# Fitting a nanobody to YtrA

How does a binder grip a surface that mixes exposed backbone, oily side chains and charged groups? Polar atoms that give up water need new partners, while hydrophobic groups need a close fit. This is the problem posed by YtrA, an HTH-type transcriptional repressor from Clostridium, at a site where its N-terminal segment lies near a glutamate-bearing helix. All structures and binding effects here are computed, not measured.

Target sequence: MFLRIDLESEEPIYLQIRNEVIKGIAKGEIVEGDELPSVRALAEEIGVNMHTVNKSYALLKEDGYVRMDRRKGAVISFSLDDSNRKFRRNMEKDMELMVAQCINRGISEEEAKKNIEELFKKFNS

Starting nanobody: QLQLVESGGGLVQAGGSMRLSCAASRNPDLTYMGWHRQAPGKQRELVAKIGRYVINYADSVKGRFTISRDNTKNTVYLQMNSLKVEDTAVYYCAASTSPPAEPYWGQGTQVTVSS

Predicted starting complex, target first:
Amino acid sequence: MFLRIDLESEEPIYLQIRNEVIKGIAKGEIVEGDELPSVRALAEEIGVNMHTVNKSYALLKEDGYVRMDRRKGAVISFSLDDSNRKFRRNMEKDMELMVAQCINRGISEEEAKKNIEELFKKFNS
Amino acid sequence: QLQLVESGGGLVQAGGSMRLSCAASRNPDLTYMGWHRQAPGKQRELVAKIGRYVINYADSVKGRFTISRDNTKNTVYLQMNSLKVEDTAVYYCAASTSPPAEPYWGQGTQVTVSS
Repeated sequence: MFLRIDLESEEPIYLQIRNEVIKGIAKGEIVEGDELPSVRALAEEIGVNMHTVNKSYALLKEDGYVRMDRRKGAVISFSLDDSNRKFRRNMEKDMELMVAQCINRGISEEEAKKNIEELFKKFNS
Repeated sequence: QLQLVESGGGLVQAGGSMRLSCAASRNPDLTYMGWHRQAPGKQRELVAKIGRYVINYADSVKGRFTISRDNTKNTVYLQMNSLKVEDTAVYYCAASTSPPAEPYWGQGTQVTVSS
């Protein structure tokens, strides 16, 4: 529904937009068939150029969350089969590095597992 | 032309809660509504704003303050929880049609948080 954007964050705006949409889908607040704001309208509201919003929507399309419709613009539409294989390969690599960082910083397996459990609860509440 | 009327301010104990309201005159073209505050001797700062698609909060209030909007009443609300003495300020309602448009301002409402 609403995208939480922080203009003062070090995180690039196009990633914030992408990540807020993904999180909104996971929470059930954004559902298949929903229309994202037009590139022009969202860019104007945030105060960024249209390229920033276009980049975010392109990533969402590549990830399999969005399709481009001639009349409606960017529409939430799942095409996850191919992107799932890429995601799973990348997830394994990202998790390996995350576990290595945890080990080096003295974060236990139990603490790491609990943090993941809490995140799943956060999206279901 | 466009007028913003704040209400809900006052005195509250630290740790307490307060809700501010701001009603706009009947102008449905507002893109943003929000709240700024000015503490004594300091510059006015953004607290929170809500657009059609986007919400933004100042870092100092994240997790404690919630902005919401009732478009049927042209009213924006600020729910302030876990108030701290440093939240003491005059709170101004703001509204605008789009960036970089100059916002319309309310007269302000005093919020005082006592220890």

Numbering runs sequentially along each chain and follows no antibody scheme. Residues belong to the nanobody unless marked as the target's.

At the start, Tyr53 and Ile55 in the nanobody's CDR2 loop pair their backbone with that of target Leu3 and Ile5. Between them, Val54 rests against target Ile5, Glu45 and Ile46. Tyr32 in CDR1 and Ser98 in CDR3 also meet the helix. Each candidate is built from the best design so far and compared with it.

## CDR2 and its flanking loops

What happens on changing valine 54 to histidine, isoleucine 55 to aspartate and serine 98 to leucine? The result is a large predicted loss, with no reliable model of the complex. Val54 lay against the helix, Ile55 covered target Phe2, and Ser98 hydrogen-bonded to target Glu44. Making two hydrophobic positions polar is a plausible cause, though the effects cannot be separated. The starting design stays.

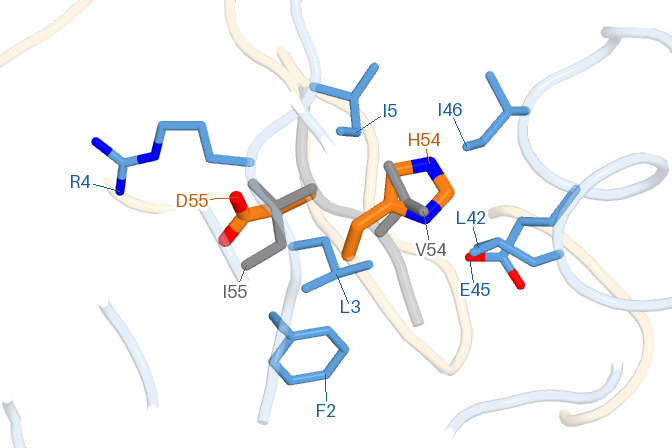
Valine 54 to histidine and isoleucine 55 to aspartate, laid onto the earlier pose near target Phe2, Ile5 and Ile46, with old side chains gray, new ones orange and target residues blue. Here and below, any dashes link polar atoms that lie close in one sampled model; the text goes by what most predictions agree on, which may be fewer bonds.

What about tyrosine 32 to aspartate with tyrosine 53 to tryptophan? Predicted affinity is about the same, and neither change is kept. Trp53 preserves the backbone bonds and the packing against target Pro37, Ala41 and Glu45. Asp32 gives up tyrosine's hydrogen bond and packing at target Glu45 and brings a like charge near it. Either both changes matter little or they offset each other.

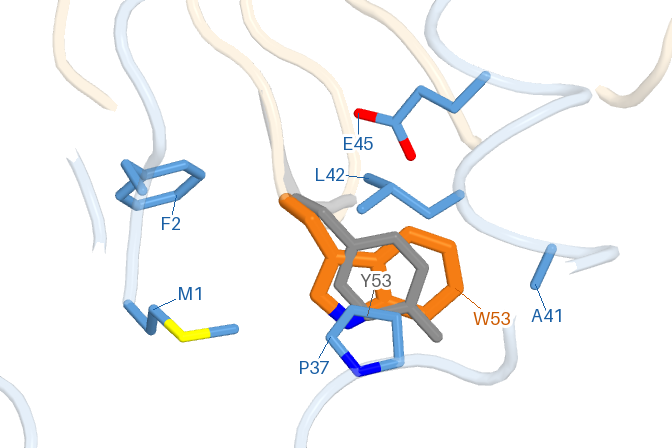
Tyrosine 53 to tryptophan, beside target Pro37, Ala41 and Glu45.

How do tyrosine 53 to lysine and tyrosine 57 to glutamine fare? They are expected to hurt greatly and are set aside. The candidate cannot be placed dependably on the target. Tyr57 only grazed target Arg4, so the likelier cause is exchanging the ring against target Pro37 for a flexible, charged chain.

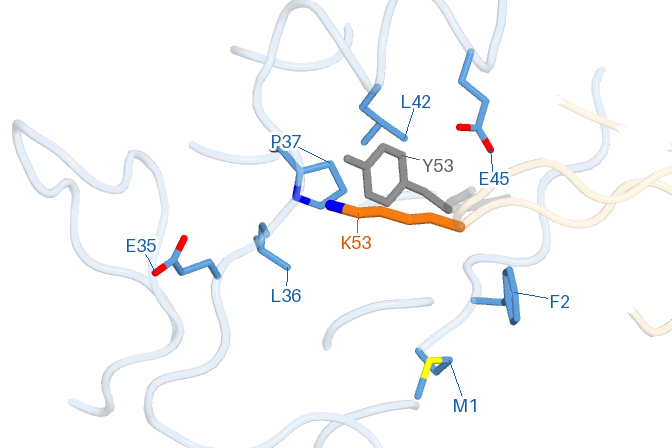
Tyrosine 53 to lysine, laid onto the earlier pose near target Glu35, Pro37 and Glu45.

What follows from isoleucine 55 to valine and serine 98 to methionine? Predicted binding is essentially unchanged, so the starting design remains. Val55 keeps the backbone pairing and lies against target Phe2 and Arg4, as suits another branched hydrophobic residue. Met98 loses serine's hydrogen bond to target Glu44, suggesting that this bond is dispensable here.

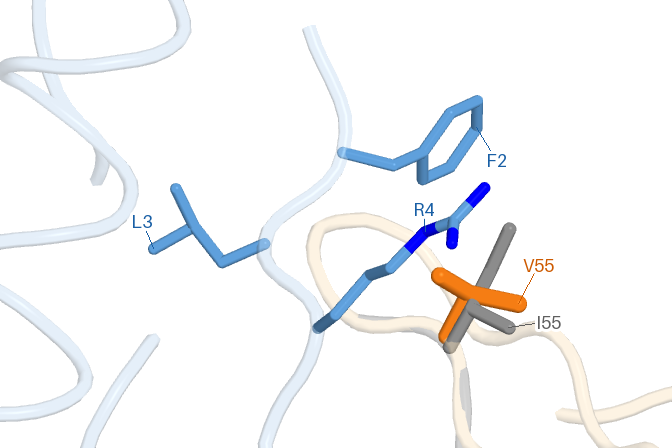
Isoleucine 55 to valine, with target Phe2, Leu3 and Arg4.

What is the effect of tyrosine 32 to threonine and tyrosine 57 to glutamate? This candidate is predicted to bind better and becomes the best design so far. Glu57 forms a salt bridge with target Arg4, which tyrosine hardly reached. Thr32 retains only a faint contact with target Glu45, while Pro100 settles against target Glu44. The new charge pair is an appealing explanation, although it is not tested alone.

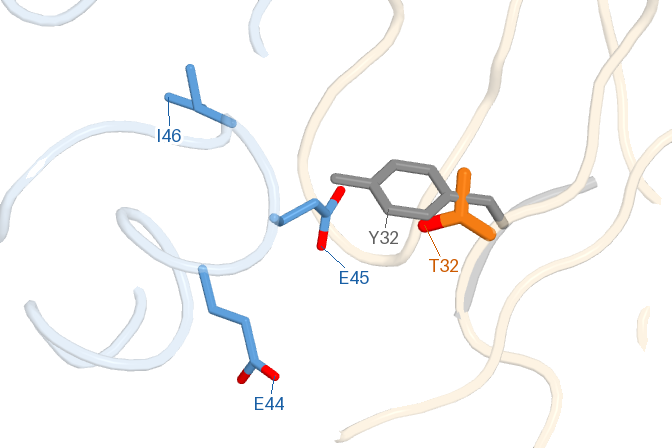
Tyrosine 32 to threonine, near target Glu44, Glu45 and Ile46.

## Between the N-terminal segment and the helix

What comes of valine 54 to tyrosine and isoleucine 55 to threonine? Predicted affinity decreases sharply, no convincing complex emerges, and both changes are dropped. Tyrosine may be too large for valine's place beside target Ile5 and Ile46, and threonine offers target Phe2 less hydrophobic surface than isoleucine does.

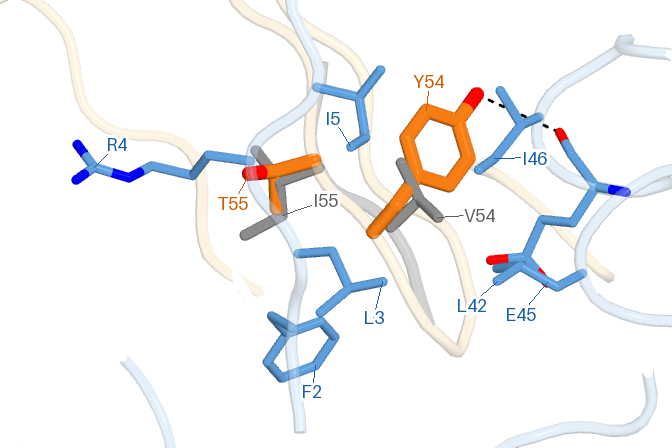
Valine 54 to tyrosine and isoleucine 55 to threonine, with target Phe2, Ile5 and Ile46.

How about valine 54 to threonine and asparagine 56 to isoleucine? They bring a large predicted gain and are carried forward. Asn56 touched target Leu7, whereas Ile56 reaches both target Ile5 and Leu7, matching an oily patch with an oily side chain. Thr54 keeps valine's branched shape and its contact with target Ile46, gives up target Ile5, and adds a hydrogen bond to target Glu45. Thr32 now also leans on that glutamate. Either change may contribute.

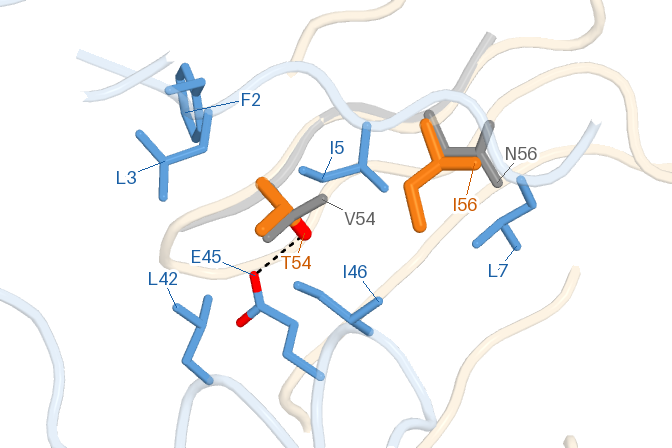
Valine 54 to threonine and asparagine 56 to isoleucine, with target Ile5, Leu7, Glu45 and Ile46.

What do tyrosine 53 to asparagine and isoleucine 56 to alanine do? The candidate is predicted to bind far more weakly and is discarded. Asn53 keeps the backbone bonds and adds a hydrogen bond to the backbone of target Met1, but no longer packs against target Glu45. Ala56 retains target Leu7 and loses target Ile5. The added polar contact apparently cannot repay the lost packing.

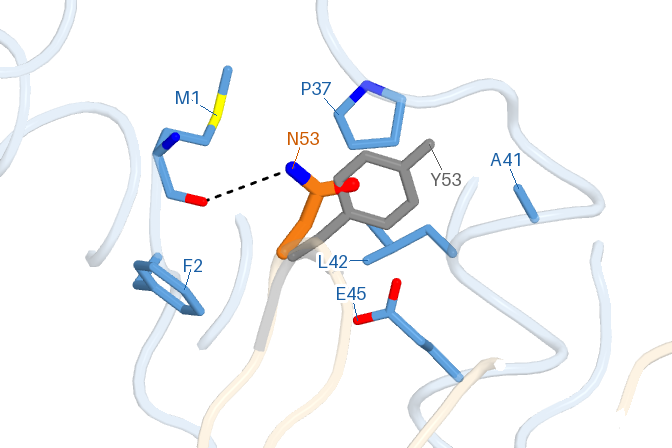
Tyrosine 53 to asparagine, near target Met1, Pro37 and Glu45.

What happens with arginine 52 to glutamate, tyrosine 53 to tryptophan and threonine 54 to isoleucine? Predicted affinity increases, and all three enter the best design so far. Ile54 trades threonine's side-chain hydrogen bond for packing against target Glu45, Trp53 keeps tyrosine's contacts, and Lys49 gains a hydrogen bond to that glutamate's backbone. Glu52 preserves its own backbone bond to target Glu45 despite their like charges. Improved packing may outweigh any repulsion, but no single change can claim the gain.

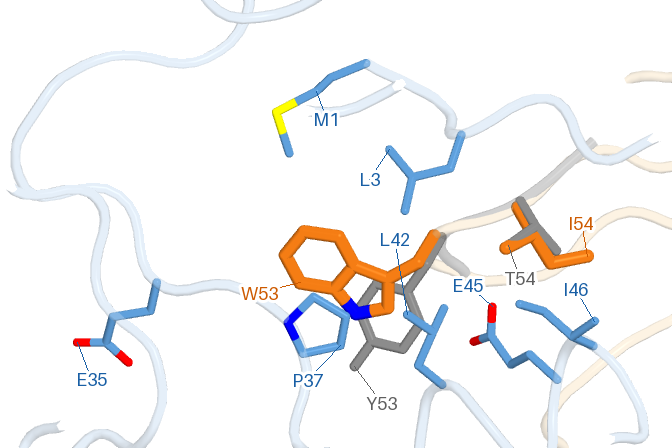
Tyrosine 53 to tryptophan and threonine 54 to isoleucine, with target Pro37, Glu45 and Ile46.

How does the design respond to glycine 51 to histidine, tryptophan 53 to tyrosine and serine 98 to tryptophan? A large predicted loss rules this candidate out, and its position on the target is uncertain. Tyrosine served at 53 earlier, so suspicion falls on the added bulk elsewhere. Gly51 sat just within reach of target Phe2 and Glu45, and the small Ser98 bonded to target Glu44.

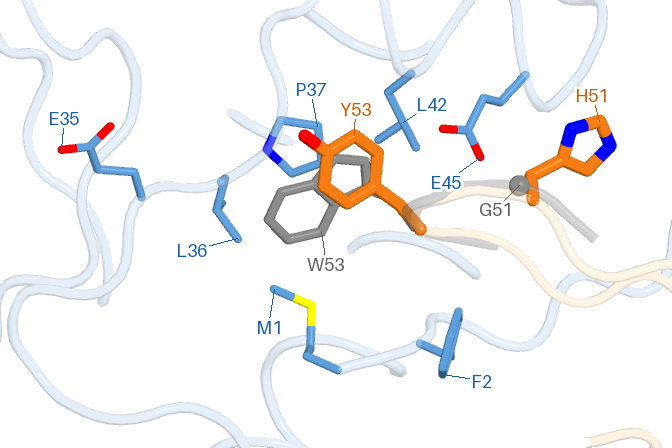
Tryptophan 53 to tyrosine and glycine 51 to histidine, near target Phe2, Pro37 and Glu45.

And glycine 51 to arginine with isoleucine 54 to leucine? The pair is expected to hurt badly and is not kept. There is no trustworthy structure to explain why. Arginine may crowd the space near target Phe2 or distort the loop, while leucine, which branches farther from the backbone, may fit target Glu45 and Ile46 less well than isoleucine.

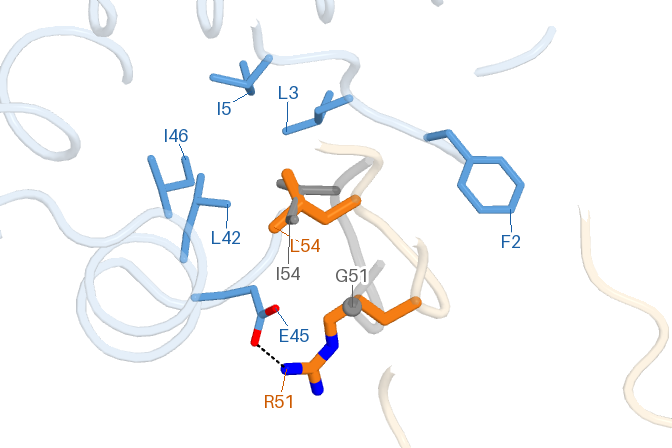
Isoleucine 54 to leucine and glycine 51 to arginine, with target Phe2, Glu45 and Ile46.

What results from isoleucine 54 to arginine and serine 98 to lysine? The candidate is predicted to bind far worse, lacks a well-defined docking position, and is dropped. Positive charges might seem suited to target Glu44 and Glu45. Ile54, however, also lay against the hydrophobic target Ile46, where a long, charged side chain is probably a poor substitute.

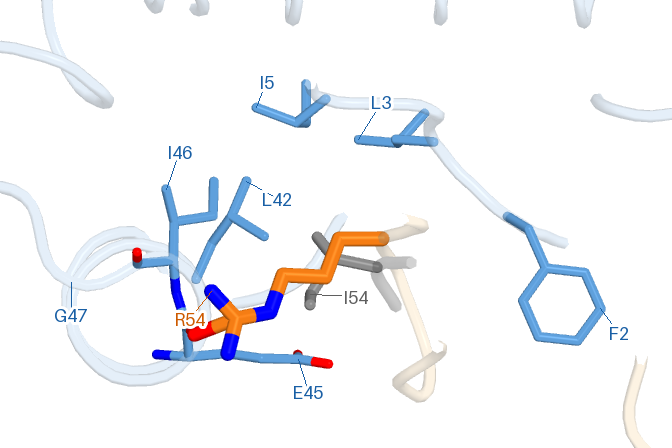
Isoleucine 54 to arginine, near target Leu42, Glu45 and Ile46.

What about tryptophan 53 to phenylalanine, isoleucine 54 to methionine and isoleucine 56 to valine? Predicted affinity decreases, so the best design so far stands. Phe53 keeps tryptophan's contacts. Met54 extends to target Leu3 but loses the backbone bond to target Glu45, and Val56 holds target Leu7 while letting go of target Ile5 and Ile46. Since all three remain hydrophobic, shape and reach seem to matter too.

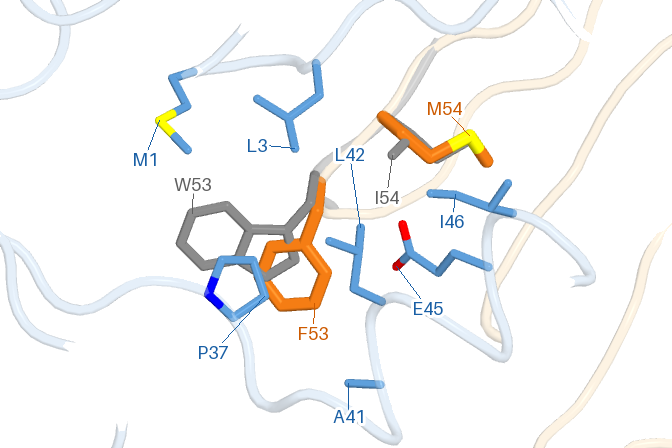
Tryptophan 53 to phenylalanine and isoleucine 54 to methionine, with target Leu3, Pro37 and Glu45.

How do glycine 51 to arginine and isoleucine 55 to aspartate turn out? The predicted loss is large, with no credible arrangement of the two proteins, and neither change survives. Ile55 covered target Phe2 and Arg4. Aspartate could in principle pair with the arginine but offers little to the aromatic ring, and the bulk added at 51 may also be responsible.

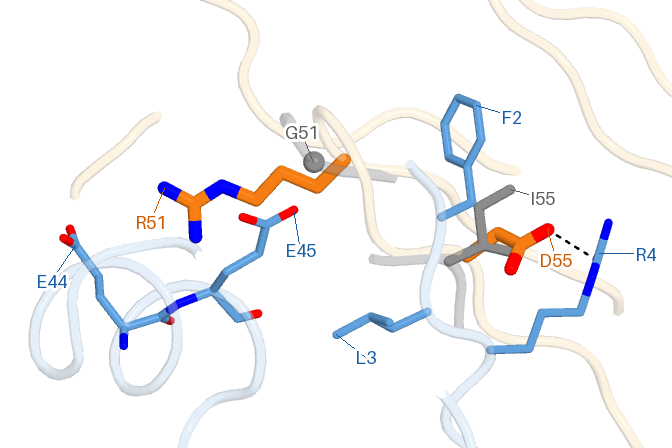
Isoleucine 55 to aspartate and glycine 51 to arginine, near target Phe2, Arg4 and Glu45.

## Around the target's charged side chains

What follows from threonine 32 to arginine and glutamate 52 to tyrosine? This candidate is predicted to bind much more weakly and is set aside. Arg32 replaces packing against target Glu45 with a salt bridge to target Glu44, and Tyr52 removes a like charge while keeping the backbone bond. Yet Ser98 and Pro100 lose their hold on target Glu44, and Ile56 leaves target Ile5. The new bridge may come at the expense of existing contacts.

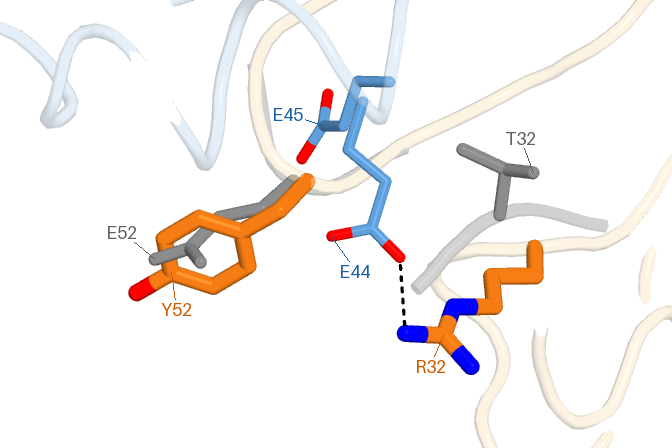
Glutamate 52 to tyrosine and threonine 32 to arginine, beside target Glu44 and Glu45.

What do glutamate 52 to glutamine and glutamate 57 to aspartate bring? Predicted affinity holds about steady, and the changes are not adopted. The shorter Asp57 still bridges to target Arg4. Gln52 keeps the backbone bond to target Glu45 without the like charge, which suggests that repulsion there costs little.

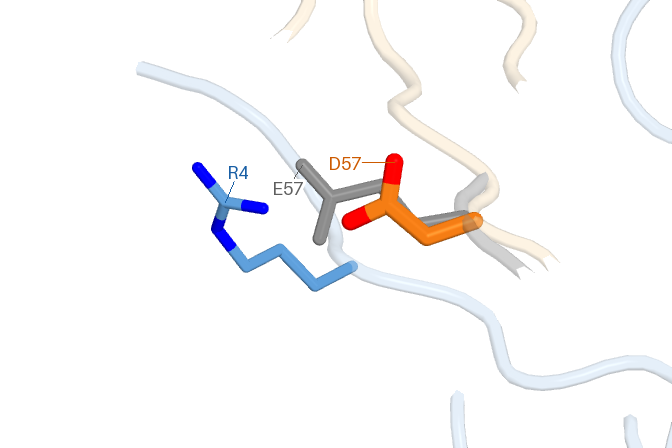
Glutamate 57 to aspartate, with target Arg4.

What happens on changing glutamate 57 to tyrosine and proline 100 to asparagine? Predicted affinity decreases steeply, and both are dropped. The salt bridge to target Arg4 disappears, and Asn100 only brushes target Glu44, where proline packed. Pro99 and Ile54 gain packing, but Thr32, Lys49 and Ser98 lose contacts with the helix. The result fits a useful role for an acid at 57 without isolating it.

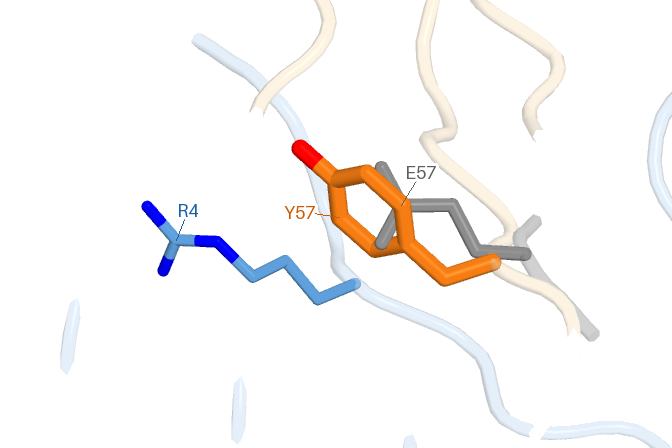
Glutamate 57 to tyrosine, with target Arg4.

How about threonine 32 to aspartate and glycine 51 to methionine? Together they are expected to hurt severely and are not carried forward. Met51 presses against target Glu45, while Asp32 loses threonine's contact with that residue and Lys49 loses its bond to it. Ile54 gains packing, but Ile56 parts from target Ile5 and Asp59 loses its backbone bond to target Glu8. Such scattered effects suggest a shift in how the nanobody sits.

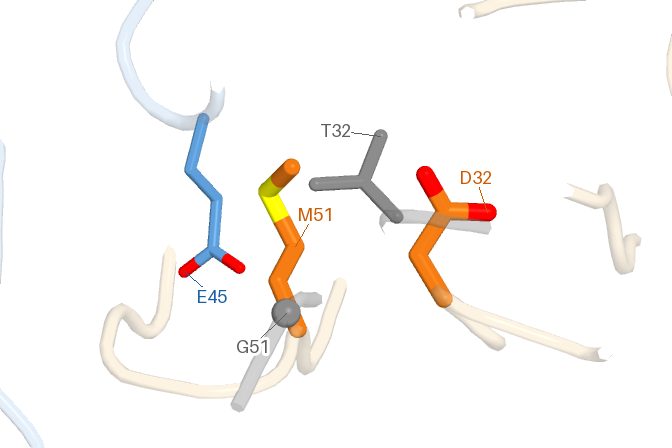
Glycine 51 to methionine and threonine 32 to aspartate, beside target Glu45.

What comes of glycine 51 to methionine, glutamate 52 to arginine and isoleucine 54 to threonine? The candidate is predicted to bind worse and is not kept. Met51 meets target Glu45, Thr54 hydrogen-bonds to it and touches target Ile5, and Trp53 reaches target Ala41. However, Thr32 and Lys49 lose target Glu45, and Ile56 loses target Ile5. Arg52 and Thr54 both belonged to an earlier best design, so Met51 is a reasonable suspect, though reversing those two changes may also cost something.

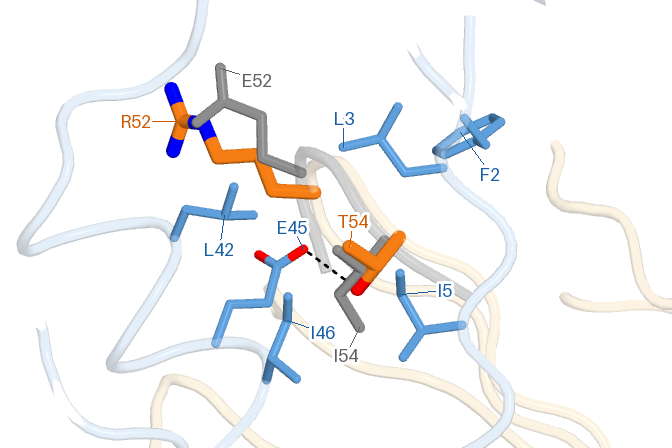
Isoleucine 54 to threonine and glutamate 52 to arginine, with target Ile5, Glu45 and Ile46.

## The whole interface

The best design overall carries Thr32, Glu52, Trp53, Ile54, Ile56 and Glu57, and is predicted to bind far more tightly than the starting nanobody. Its interface is modelled with confidence.

Final sequence: QLQLVESGGGLVQAGGSMRLSCAASRNPDLTTMGWHRQAPGKQRELVAKIGEWIIIEADSVKGRFTISRDNTKNTVYLQMNSLKVEDTAVYYCAASTSPPAEPYWGQGTQVTVSS

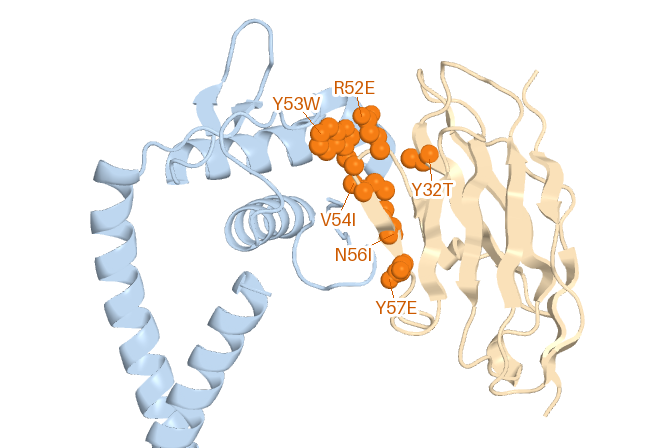
The final complex, with the target pale blue, the nanobody pale orange and the side chains that differ from the start as orange spheres.

The predictions favor a binder whose CDR2 pairs its backbone with target Leu3 and Ile5 and surrounds that pairing with close packing. They favor an aromatic ring at 53 against target Pro37, and a residue branched next to the backbone at 54 (isoleucine, threonine or valine) against the helix. Isoleucine or valine suits 55 over target Phe2, isoleucine at 56 spans target Ile5, Leu7 and Ile46, and an acid at 57 pairs with target Arg4. Position 52 bonds through its backbone and accepts varied charge, while Thr32, Ser98 and Pro100 support the contact with the helix.

Because the changes come in groups, these preferences are inferences. With that caution, the predictions argue against replacing Gly51 with a bulky residue, losing the ring at 53, putting rings or long chains at 54, making 55 polar or shortening 56. They also give no support to adding positive charge simply because the target's helix is acidic.